# Antibody Fv substitutions against a dirigent protein

The starting design was an antibody Fv, with heavy (HC) and light (LC) variable domains, modelled against a dirigent protein from a BOP clade plant. Nothing was assayed: the structures and all effects on binding are a model's predictions.

Target sequence: MHDVLTGATPTAVQVLNGPGGHFGDTIVIDDVLTATASRSSSAVGRAMGQYIWASAGNPELLVSMEVVLTSGPYAGSSVTVVGRDDIGAPVRELSVVGGTGQFRMATGYVLWKTVSLDHPNAVLELDVYVNP

Starting design: VH: DVQLQESGPSLVKPSQTLSLTCSVTGDSITSQFWSWIRKFPGNRLEYMGYVDADGDTRYNPSLKSRISITRDTSKNQYYLDLNSVTTEDTATYYCANQNGDYWGQGTLVTVSA VL: DIVLTQSPATLSVTPGNSVSLSCRASQSVGYYLHWYQQKSHESPRLLIKAAVSRVSGIPSRFSGSGSGTDFTLSINSVETEDFGMYFCQQVDSRPRTFGGGTKLEIK

A model of the two together, with the target as the first chain:
């Protein structure tokens, strides 16, 4: 997952500024998912949604996104992911709360970790576990 | 689990190229971003740059065209070349992943005539 | 470049007492500040990520606080193994920069 806020073709944009510090800051995303951390590896999907700085005292985000597969046997299907992202933690767990297409009524979880941070840009690894 | 180890000469003459190798075990170098950091006498740390998962690099502007970071994915190694060194480049050189979780032991490189 | 100013430069403490180390940034870095410990002849060891998040395996006596421009590393009940250098690093803006360090030493 490649989260790009800078340059000519950003994949994420801040749409709300919180009242002070980061709390309440809201970023809308349409990030590309690739098979590996390499930008040149095969595109496998898109993550579209938002993250909100939802803790007044800690760097914690509320993430709400649709993970849509664009290649492979499940192309066109999606899972709905919602959860708390403590950006300082090495691995963050988010919930799969539903899905579409071949993932209709899905449950599961996502293990989310930061491969690289070149702020404001990031590369993140998602391990998605879907209970059919 | 992941281990990094610097290797290379400990003495380099002025105007020559400082060349170091970082050997990575326990993970593929294509799965993370990898950095070089140096510590000068007097405990000043400087972030030199990194190489990403595609082999693209970002360098500290203070080093401009003197620095080159490269990698060999088949050997699971990445490299530092620093051209046209002076005595001011004398430092302990560290390799580390970009997240800062894993560091090599450091290697002292002295630039002296 | 973002300048990180650490104070004090040297902090002398009797084991068992608590201390606070300061890091101030020349401009806001949000939460994008890390704390490292470096003992003599060792590599830096990451203690705190993102201003407040203690790394796995770091004792609970270490805690980080602050955001924006003012950051604090707190050590409750300092132990003899805690003596050494402490550095902050900002990872908000390129180039990444380090503070000048605080030496924690036995009183």
């Amino acid at each position: 997952m490649h989260d790009v806020l800078t340059g000519a073709t950003p994949t994420a944009v801040q749409v709300l500024n919180g009242p002070g510090g980061h709390f309440g800051d809201t970023i809308v995303i349409d990030d590309v998912l690739t098979a590996t951390a390499s930008r040149s590896s095969s595109a496998v999907g898109r993550a579209m949604g938002q993250y909100i700085w939802a803790s007044a005292g800690n760097p914690e985000l509320l993430v709400s996104m649709e993970v849509v597969l664009t290649s492979g046997p499940y192309a066109g299907s999606s899972v709905t992911v919602v959860g708390r992202d403590d950006i300082g933690a090495p691995v963050r767990e988010l919930s799969v709360v539903g899905g579409t297409g071949q993932f209709r009524m899905a449950t599961g979880y996502v293990l989310w970790k930061t491969v690289s941070l070149d702020h404001p840009n990031a590369v993140l690894e998602l391990d998605v576990y879907v209970n059919p | 689990d992941v281990q990094l180890q610097e290797s290379g000469p400990s003495l380099v003459k002025p105007s020559q190229t400082l060349s170091l190798t970082c050997s990575v075990t326990g993970d593929s170098i294509t799965s993370q971003f990898w950095s070089w950091i140096r510590k000068f006498p007097g405990n000043r740390l400087e972030y030199m740059g990194y190489v990403d998962a595609d082999g693209d690099t970002r360098y500290n502007p203070s080093l401009k065209s003197r620095i080159s970071i490269t990698r060999d994915t088949s050997k699971n190694q990445y490299y530092l070349d620093l051209n046209s060194v002076t005595t001011e480049d004398t430092a302990t050189y560290y390799c580390a992943n970009q997240n800062g979780d894993y560091w090599g032991q450091g290697t002292l490189v002295t630039v002296s005539a | 470049d973002i300048v990180l100013t650490q104070s004090p430069a040297t902090l002398s403490v009797t084991p068992g007492n608590s201390v606070s180390l300061s890091c101030r940034a020349s401009q806001s870095v949000g939460y994008y500040l890390h704390w490292y410990q470096q003992k003599s002849h060792e590599s830096p060891r990451l203690l705190i990520k993102a201003a407040v998040s203690r790394v796995s395996g770091i004792p609970s006596r270490f805690s980080g606080s602050g955001s924006g421009t003012d950051f604090t590393l707190s050590i409750n009940s300092v132990e003899t193994e805690d003596f050494g250098m402490y550095f902050c690093q900002q990872v908000d803006s390129r180039p990444r920069t380090f503070g000048g360090g605080t030496k924690l030493e036995i009183k």

Residues are numbered sequentially along each chain, without an antibody numbering scheme. Binder residues carry HC or LC, and all others belong to the target.

The Fv sat across the target strand from T114 to D118, with HC Q98, HC N99 and LC R96 hydrogen bonding to its backbone. On one side, HC D52, D54 and D56 formed salt bridges with target R39. On the other, LC Y31 and Y32 lay against the loops bearing target P59 and H119. Each candidate was compared with the baseline, the best design up to that point.

## LC G30V

LC G30V ranked lower than the starting design. The CDR-L1 glycine had only grazed target H22, and with valine the model could not place the Fv reliably. The loop may need glycine's flexibility or small size, but the contacts did not show the cause.

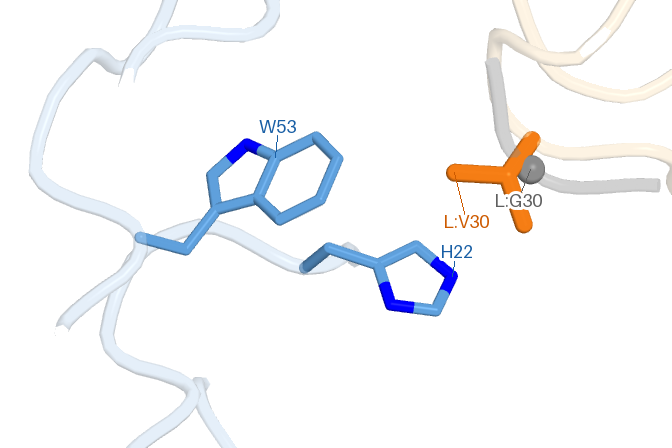
LC G30V near target H22 and W53, with the old side chain gray, the new one orange and target residues blue. Only one of the repeated predictions is pictured each time, with dashes for its possible hydrogen bonds; the description keeps to bonds found in a majority of the models.

## HC N99D

With HC N99D in CDR-H3, the design ranked lower. Asparagine had hydrogen bonded to the backbone of target T114 and V115, whereas aspartate left the binding mode uncertain. Aspartate has a similar shape but cannot donate a side-chain hydrogen bond, and its charge would probably be unwelcome beside backbone carbonyls.

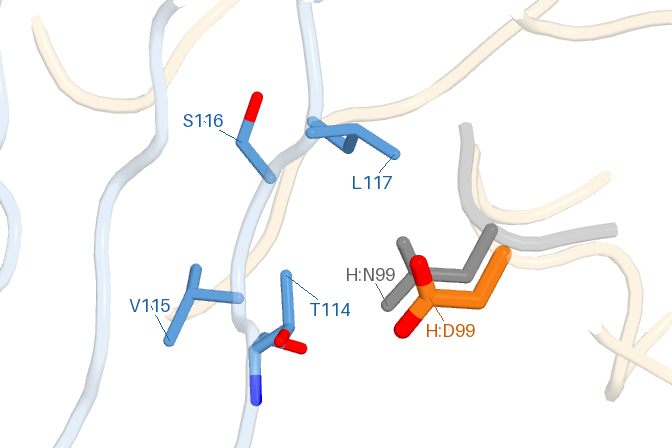
HC N99D beside target T114, V115, S116 and L117.

## LC S53T

LC S53T left the ranking about level and was not adopted. Serine and threonine both rested against target G88, so the extra methyl group in CDR-L2 apparently added little.

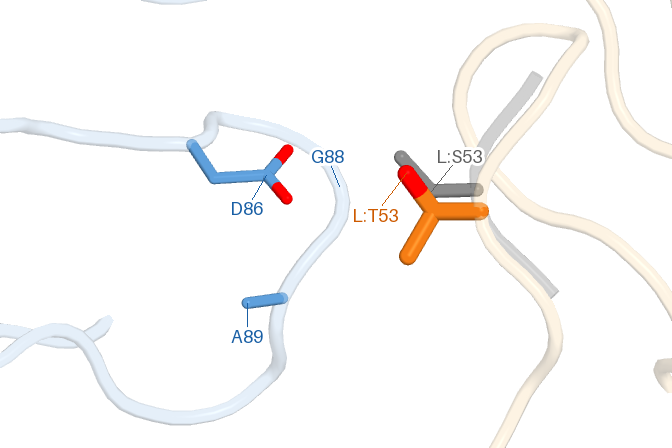
LC S53T with target D86, G88 and A89.

## LC R96S

The candidate carrying LC R96S ranked lower. The CDR-L3 arginine had hydrogen bonded to the backbone of target L117, and no dependable complex emerged with serine. Serine was probably too short to reach the strand.

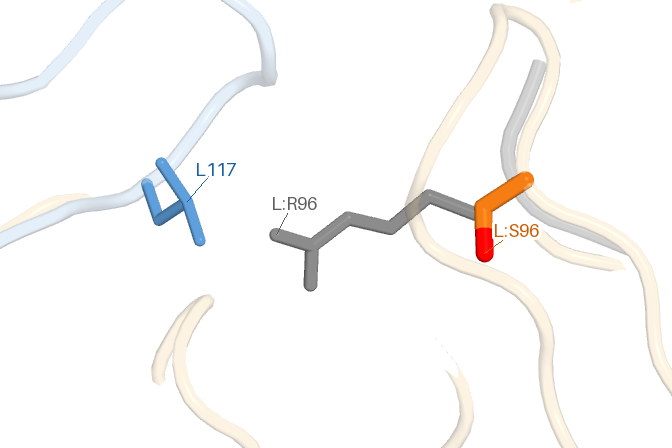
LC R96S and target L117.

## LC Y32H

LC Y32H ranked below the baseline. The CDR-L1 tyrosine had lain against target L117 and H119 and hydrogen bonded to H119. With histidine, the Fv's placement became doubtful, perhaps because the smaller, more polar ring covered that surface poorly.

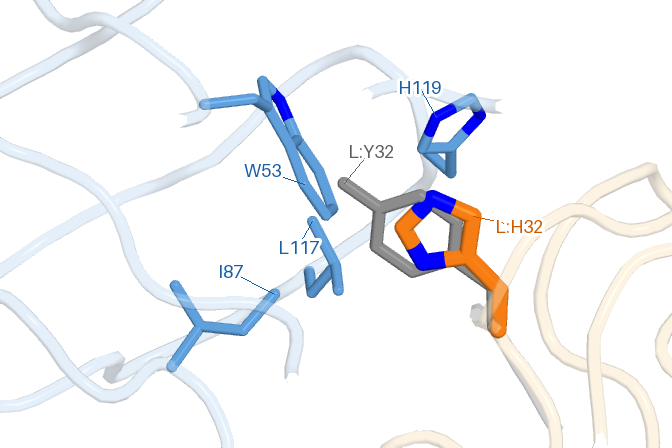
LC Y32H among target W53, I87, L117 and H119.

## HC Q32R, HC Q98I, LC Y32W and LC S53T

Together, HC Q32R, HC Q98I, LC Y32W and LC S53T ranked higher, and all four entered the baseline.

LC W32 kept the tyrosine's contacts, including the hydrogen bond to target H119, and its larger ring also reached the hydrophobic target residues W53 and I87. In CDR-H3, HC I98 traded glutamine's hydrogen bonds to target S116 and the L117 backbone for close contact with S116 and D118. HC R32 in CDR-H1 remained peripheral, brushing target S116 as well as V115, and LC T53 stayed against G88. Elsewhere, new hydrogen bonds joined the HC F33 backbone to target S116, HC N99 to the L117 backbone, and the framework residue LC K49 to the G88 backbone.

The tryptophan's wider coverage was a plausible contributor, but no single substitution could be credited. Only LC S53T had been tried alone, with little effect.

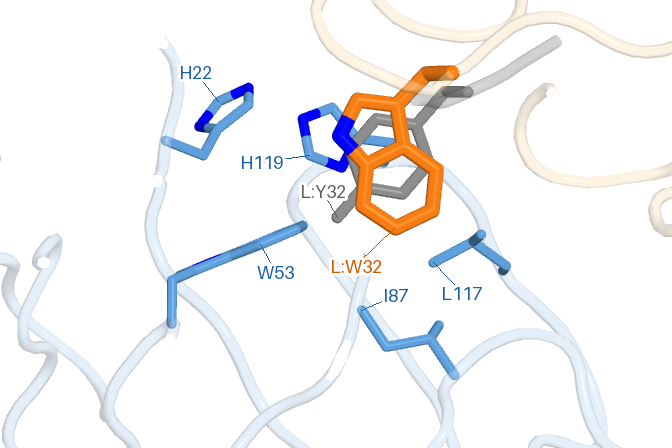
LC Y32W with target H22, W53, I87, L117 and H119.

## LC A50V

LC A50V ranked higher and was carried forward. The CDR-L2 alanine had scarcely reached target P59, while valine fitted against P59, I87 and G88. Its branched, nonpolar side chain likely filled spare room between these two target loops.

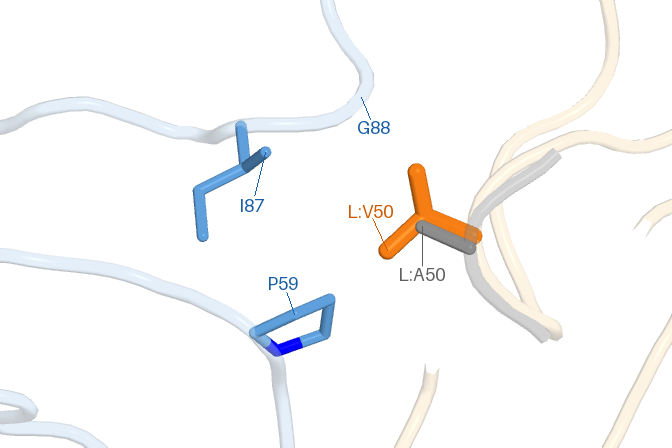
LC A50V with target P59, I87 and G88.

## HC F33W

Substituting HC F33W in CDR-H1 gave a higher-ranking design, which became the baseline. Both rings lay against target S116, D118 and V123, and both residues hydrogen bonded to S116 through their own backbone. Nearby, HC R58 gained a salt bridge to target D118 and LC R94 a hydrogen bond to its backbone, while HC N99 lost its bond to T114. Since the ring's partners were unchanged, the benefit may have come from fuller coverage or from the adjustments around D118.

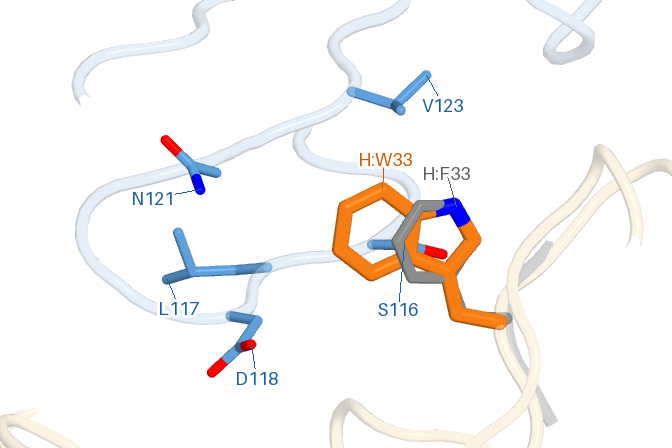
HC F33W with target S116, L117, D118, N121 and V123.

## HC S31Y

HC S31Y ranked above the baseline and was kept. The CDR-H1 serine had made only glancing contact with target A37 and V115. Tyrosine lay across V115 and E125 and hydrogen bonded to E125, which suggested that a ring tipped with a hydroxyl suited this mixed nonpolar and acidic surface. HC N99 also regained its bond to the T114 backbone, while LC D92 lost its backbone hydrogen bond to target H119.

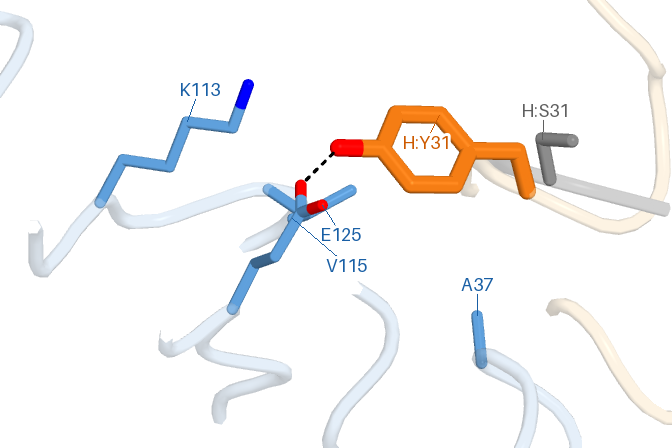
HC S31Y with target A37, K113, V115 and E125.

## LC Y31Q

The design ranked lower with LC Y31Q. In the baseline, this CDR-L1 tyrosine nestled against target W53, N58 and P59. Glutamine replaced those contacts with a hydrogen bond to the G57 backbone, and LC V50 lost touch with target I87. The polar bond apparently could not make up for a broad ring against tryptophan and proline.

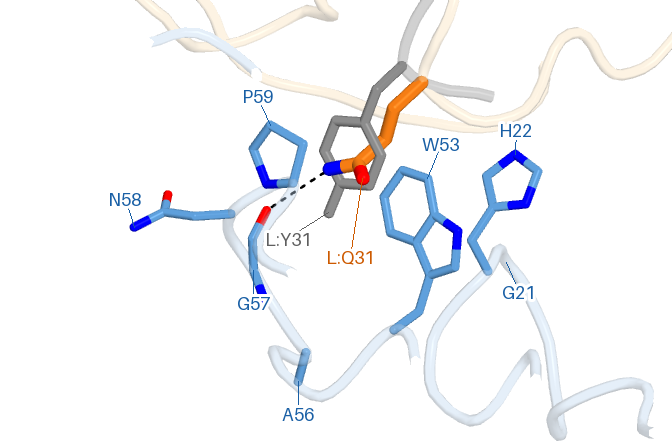
LC Y31Q near target H22, W53, G57, N58 and P59.

## HC D54M

HC D54M ranked lower. The CDR-H2 aspartate had sat against target S38 and R39, hydrogen bonding to S38, S40 and the R39 backbone. Methionine only leaned on R39, and HC A53 lost contact with target A37. Although LC Y31 gained bonds to the G57 and N58 backbone, losing a compact hydrogen-bond acceptor at this polar loop probably mattered more.

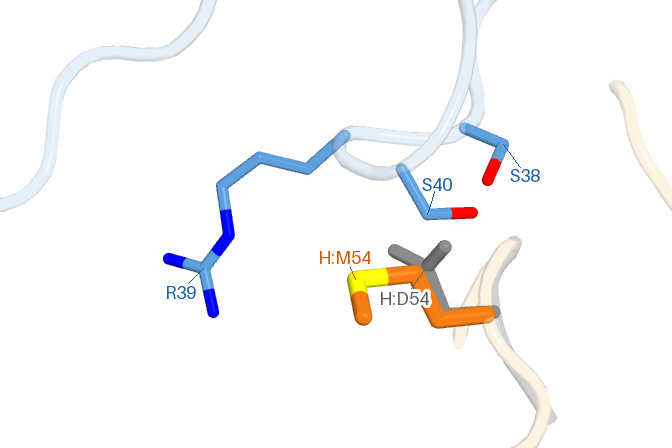
HC D54M beside target S38, R39 and S40.

## LC Y31N

A lower rank followed LC Y31N. Asparagine gave up the tyrosine's contacts with target W53, N58 and P59 and merely skimmed H22. LC V50 also lost target I87, and LC V52 lost P59. As with glutamine, the losses extended into CDR-L2, suggesting that the ring helped seat the neighbouring loop too.

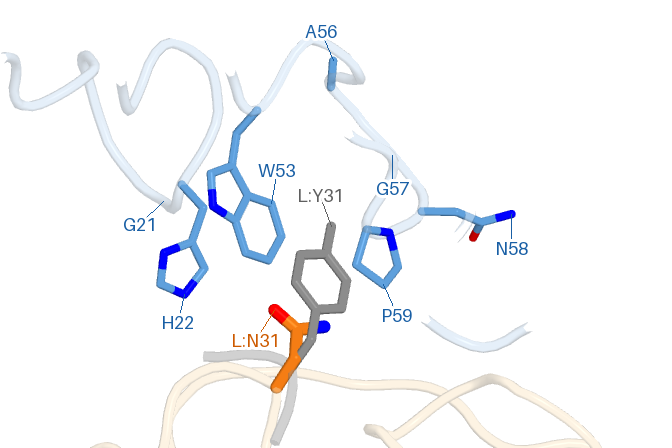
LC Y31N near target H22, W53, G57, N58 and P59.

## HC D54T

HC D54T placed the candidate lower than the baseline. Threonine retained the hydrogen bonds to target S38 and the R39 backbone, but lost the bond to S40 and the snug fit against S38 and R39. HC N99 also lost its bond to T114. A lone hydroxyl seemed an incomplete stand-in for a carboxylate, whose charge may also have suited the nearby arginine.

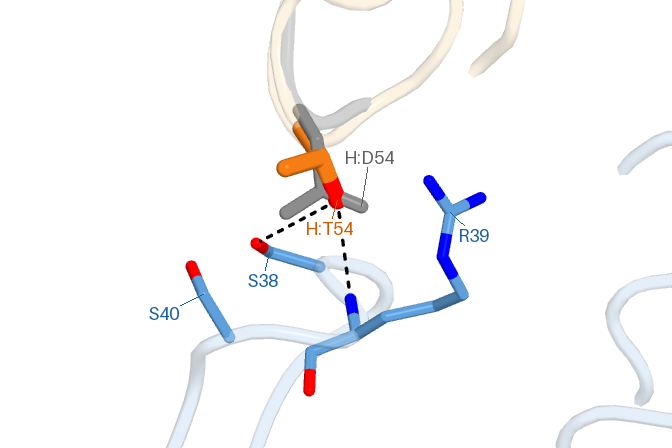
HC D54T beside target S38, R39 and S40.

## HC Y31M

HC Y31M ranked lower. Methionine lost the tyrosine's contact and hydrogen bond with target E125 and, like the original serine, only brushed A37 and V115. Both results suggested that the position benefits from a ring and a hydroxyl together, though their contributions were not separated.

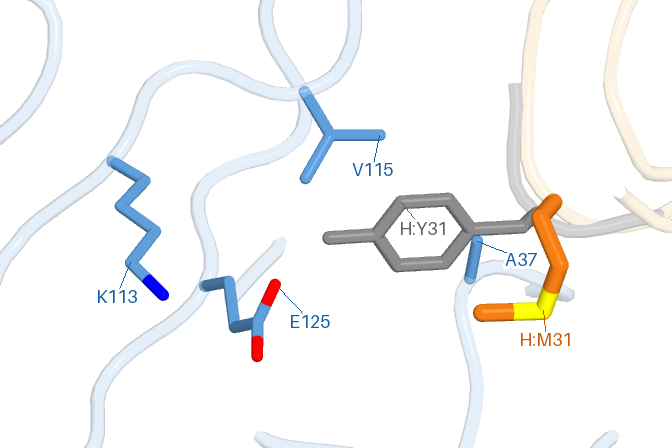
HC Y31M with target A37, K113, V115 and E125.

## LC W32E

With LC W32E, the candidate ranked lower. Tryptophan had covered target I87, L117 and H119 and hydrogen bonded to H119, whereas glutamate only rested against H119. In keeping with the histidine result, a smaller, more polar side chain appeared ill suited to this largely hydrophobic patch.

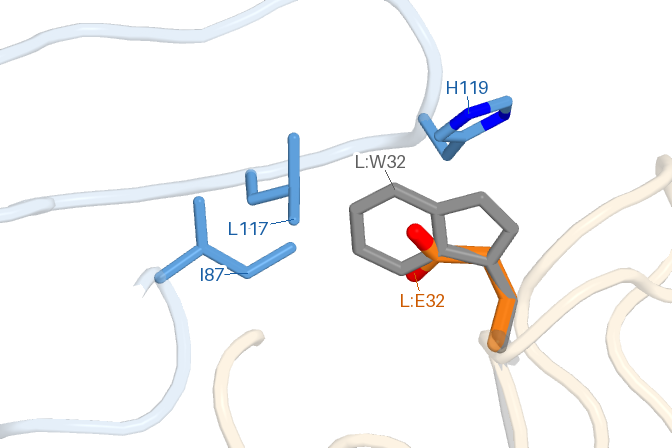
LC W32E with target I87, L117 and H119.

## The resulting design

The best design overall was the baseline established by HC S31Y. It carried HC S31Y, Q32R, F33W and Q98I with LC Y32W, A50V and S53T. It ranked far higher than the starting design, and its interface was predicted with confidence.

Final design: VH: DVQLQESGPSLVKPSQTLSLTCSVTGDSITYRWWSWIRKFPGNRLEYMGYVDADGDTRYNPSLKSRISITRDTSKNQYYLDLNSVTTEDTATYYCANINGDYWGQGTLVTVSA VL: DIVLTQSPATLSVTPGNSVSLSCRASQSVGYWLHWYQQKSHESPRLLIKVAVTRVSGIPSRFSGSGSGTDFTLSINSVETEDFGMYFCQQVDSRPRTFGGGTKLEIK

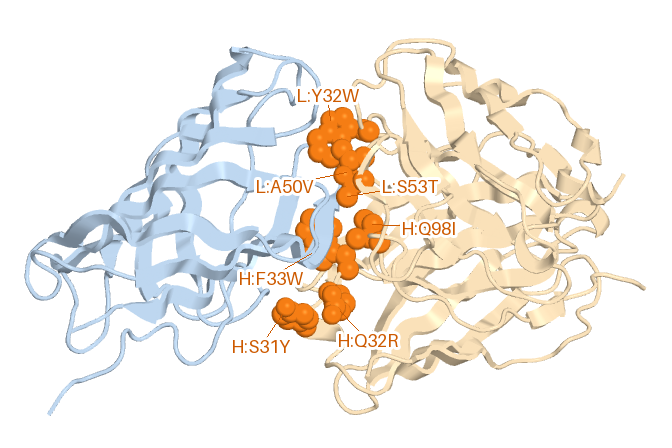
The whole final complex, with the target pale blue, the binder pale orange and side chains that differ from the start as orange spheres.

## What the target wants from a binder

The predictions favored hydrogen-bond donors along the backbone of target T114 to L117, supplied by HC N99 and LC R96. Around them, they favored large aromatics: HC Y31 at target V115 and E125, HC W33 over S116, D118 and V123, LC Y31 against W53 and P59, and LC W32 on I87, L117 and H119. A small branched hydrophobe, LC V50, suited the space between target P59 and I87.

At the target loop from S38 to S40, the model preferred the carboxylate of HC D54 to methionine or threonine. Target D118 was met by a hydrogen bond from HC Y50 and a salt bridge from LC R94, though neither position was varied. LC 53 accepted serine or threonine.

The predictions argued against replacing the aromatics at HC 31, LC 31 and LC 32 with smaller or more polar side chains, placing an acid at HC 99, shortening LC R96 to serine, or exchanging LC G30 for valine.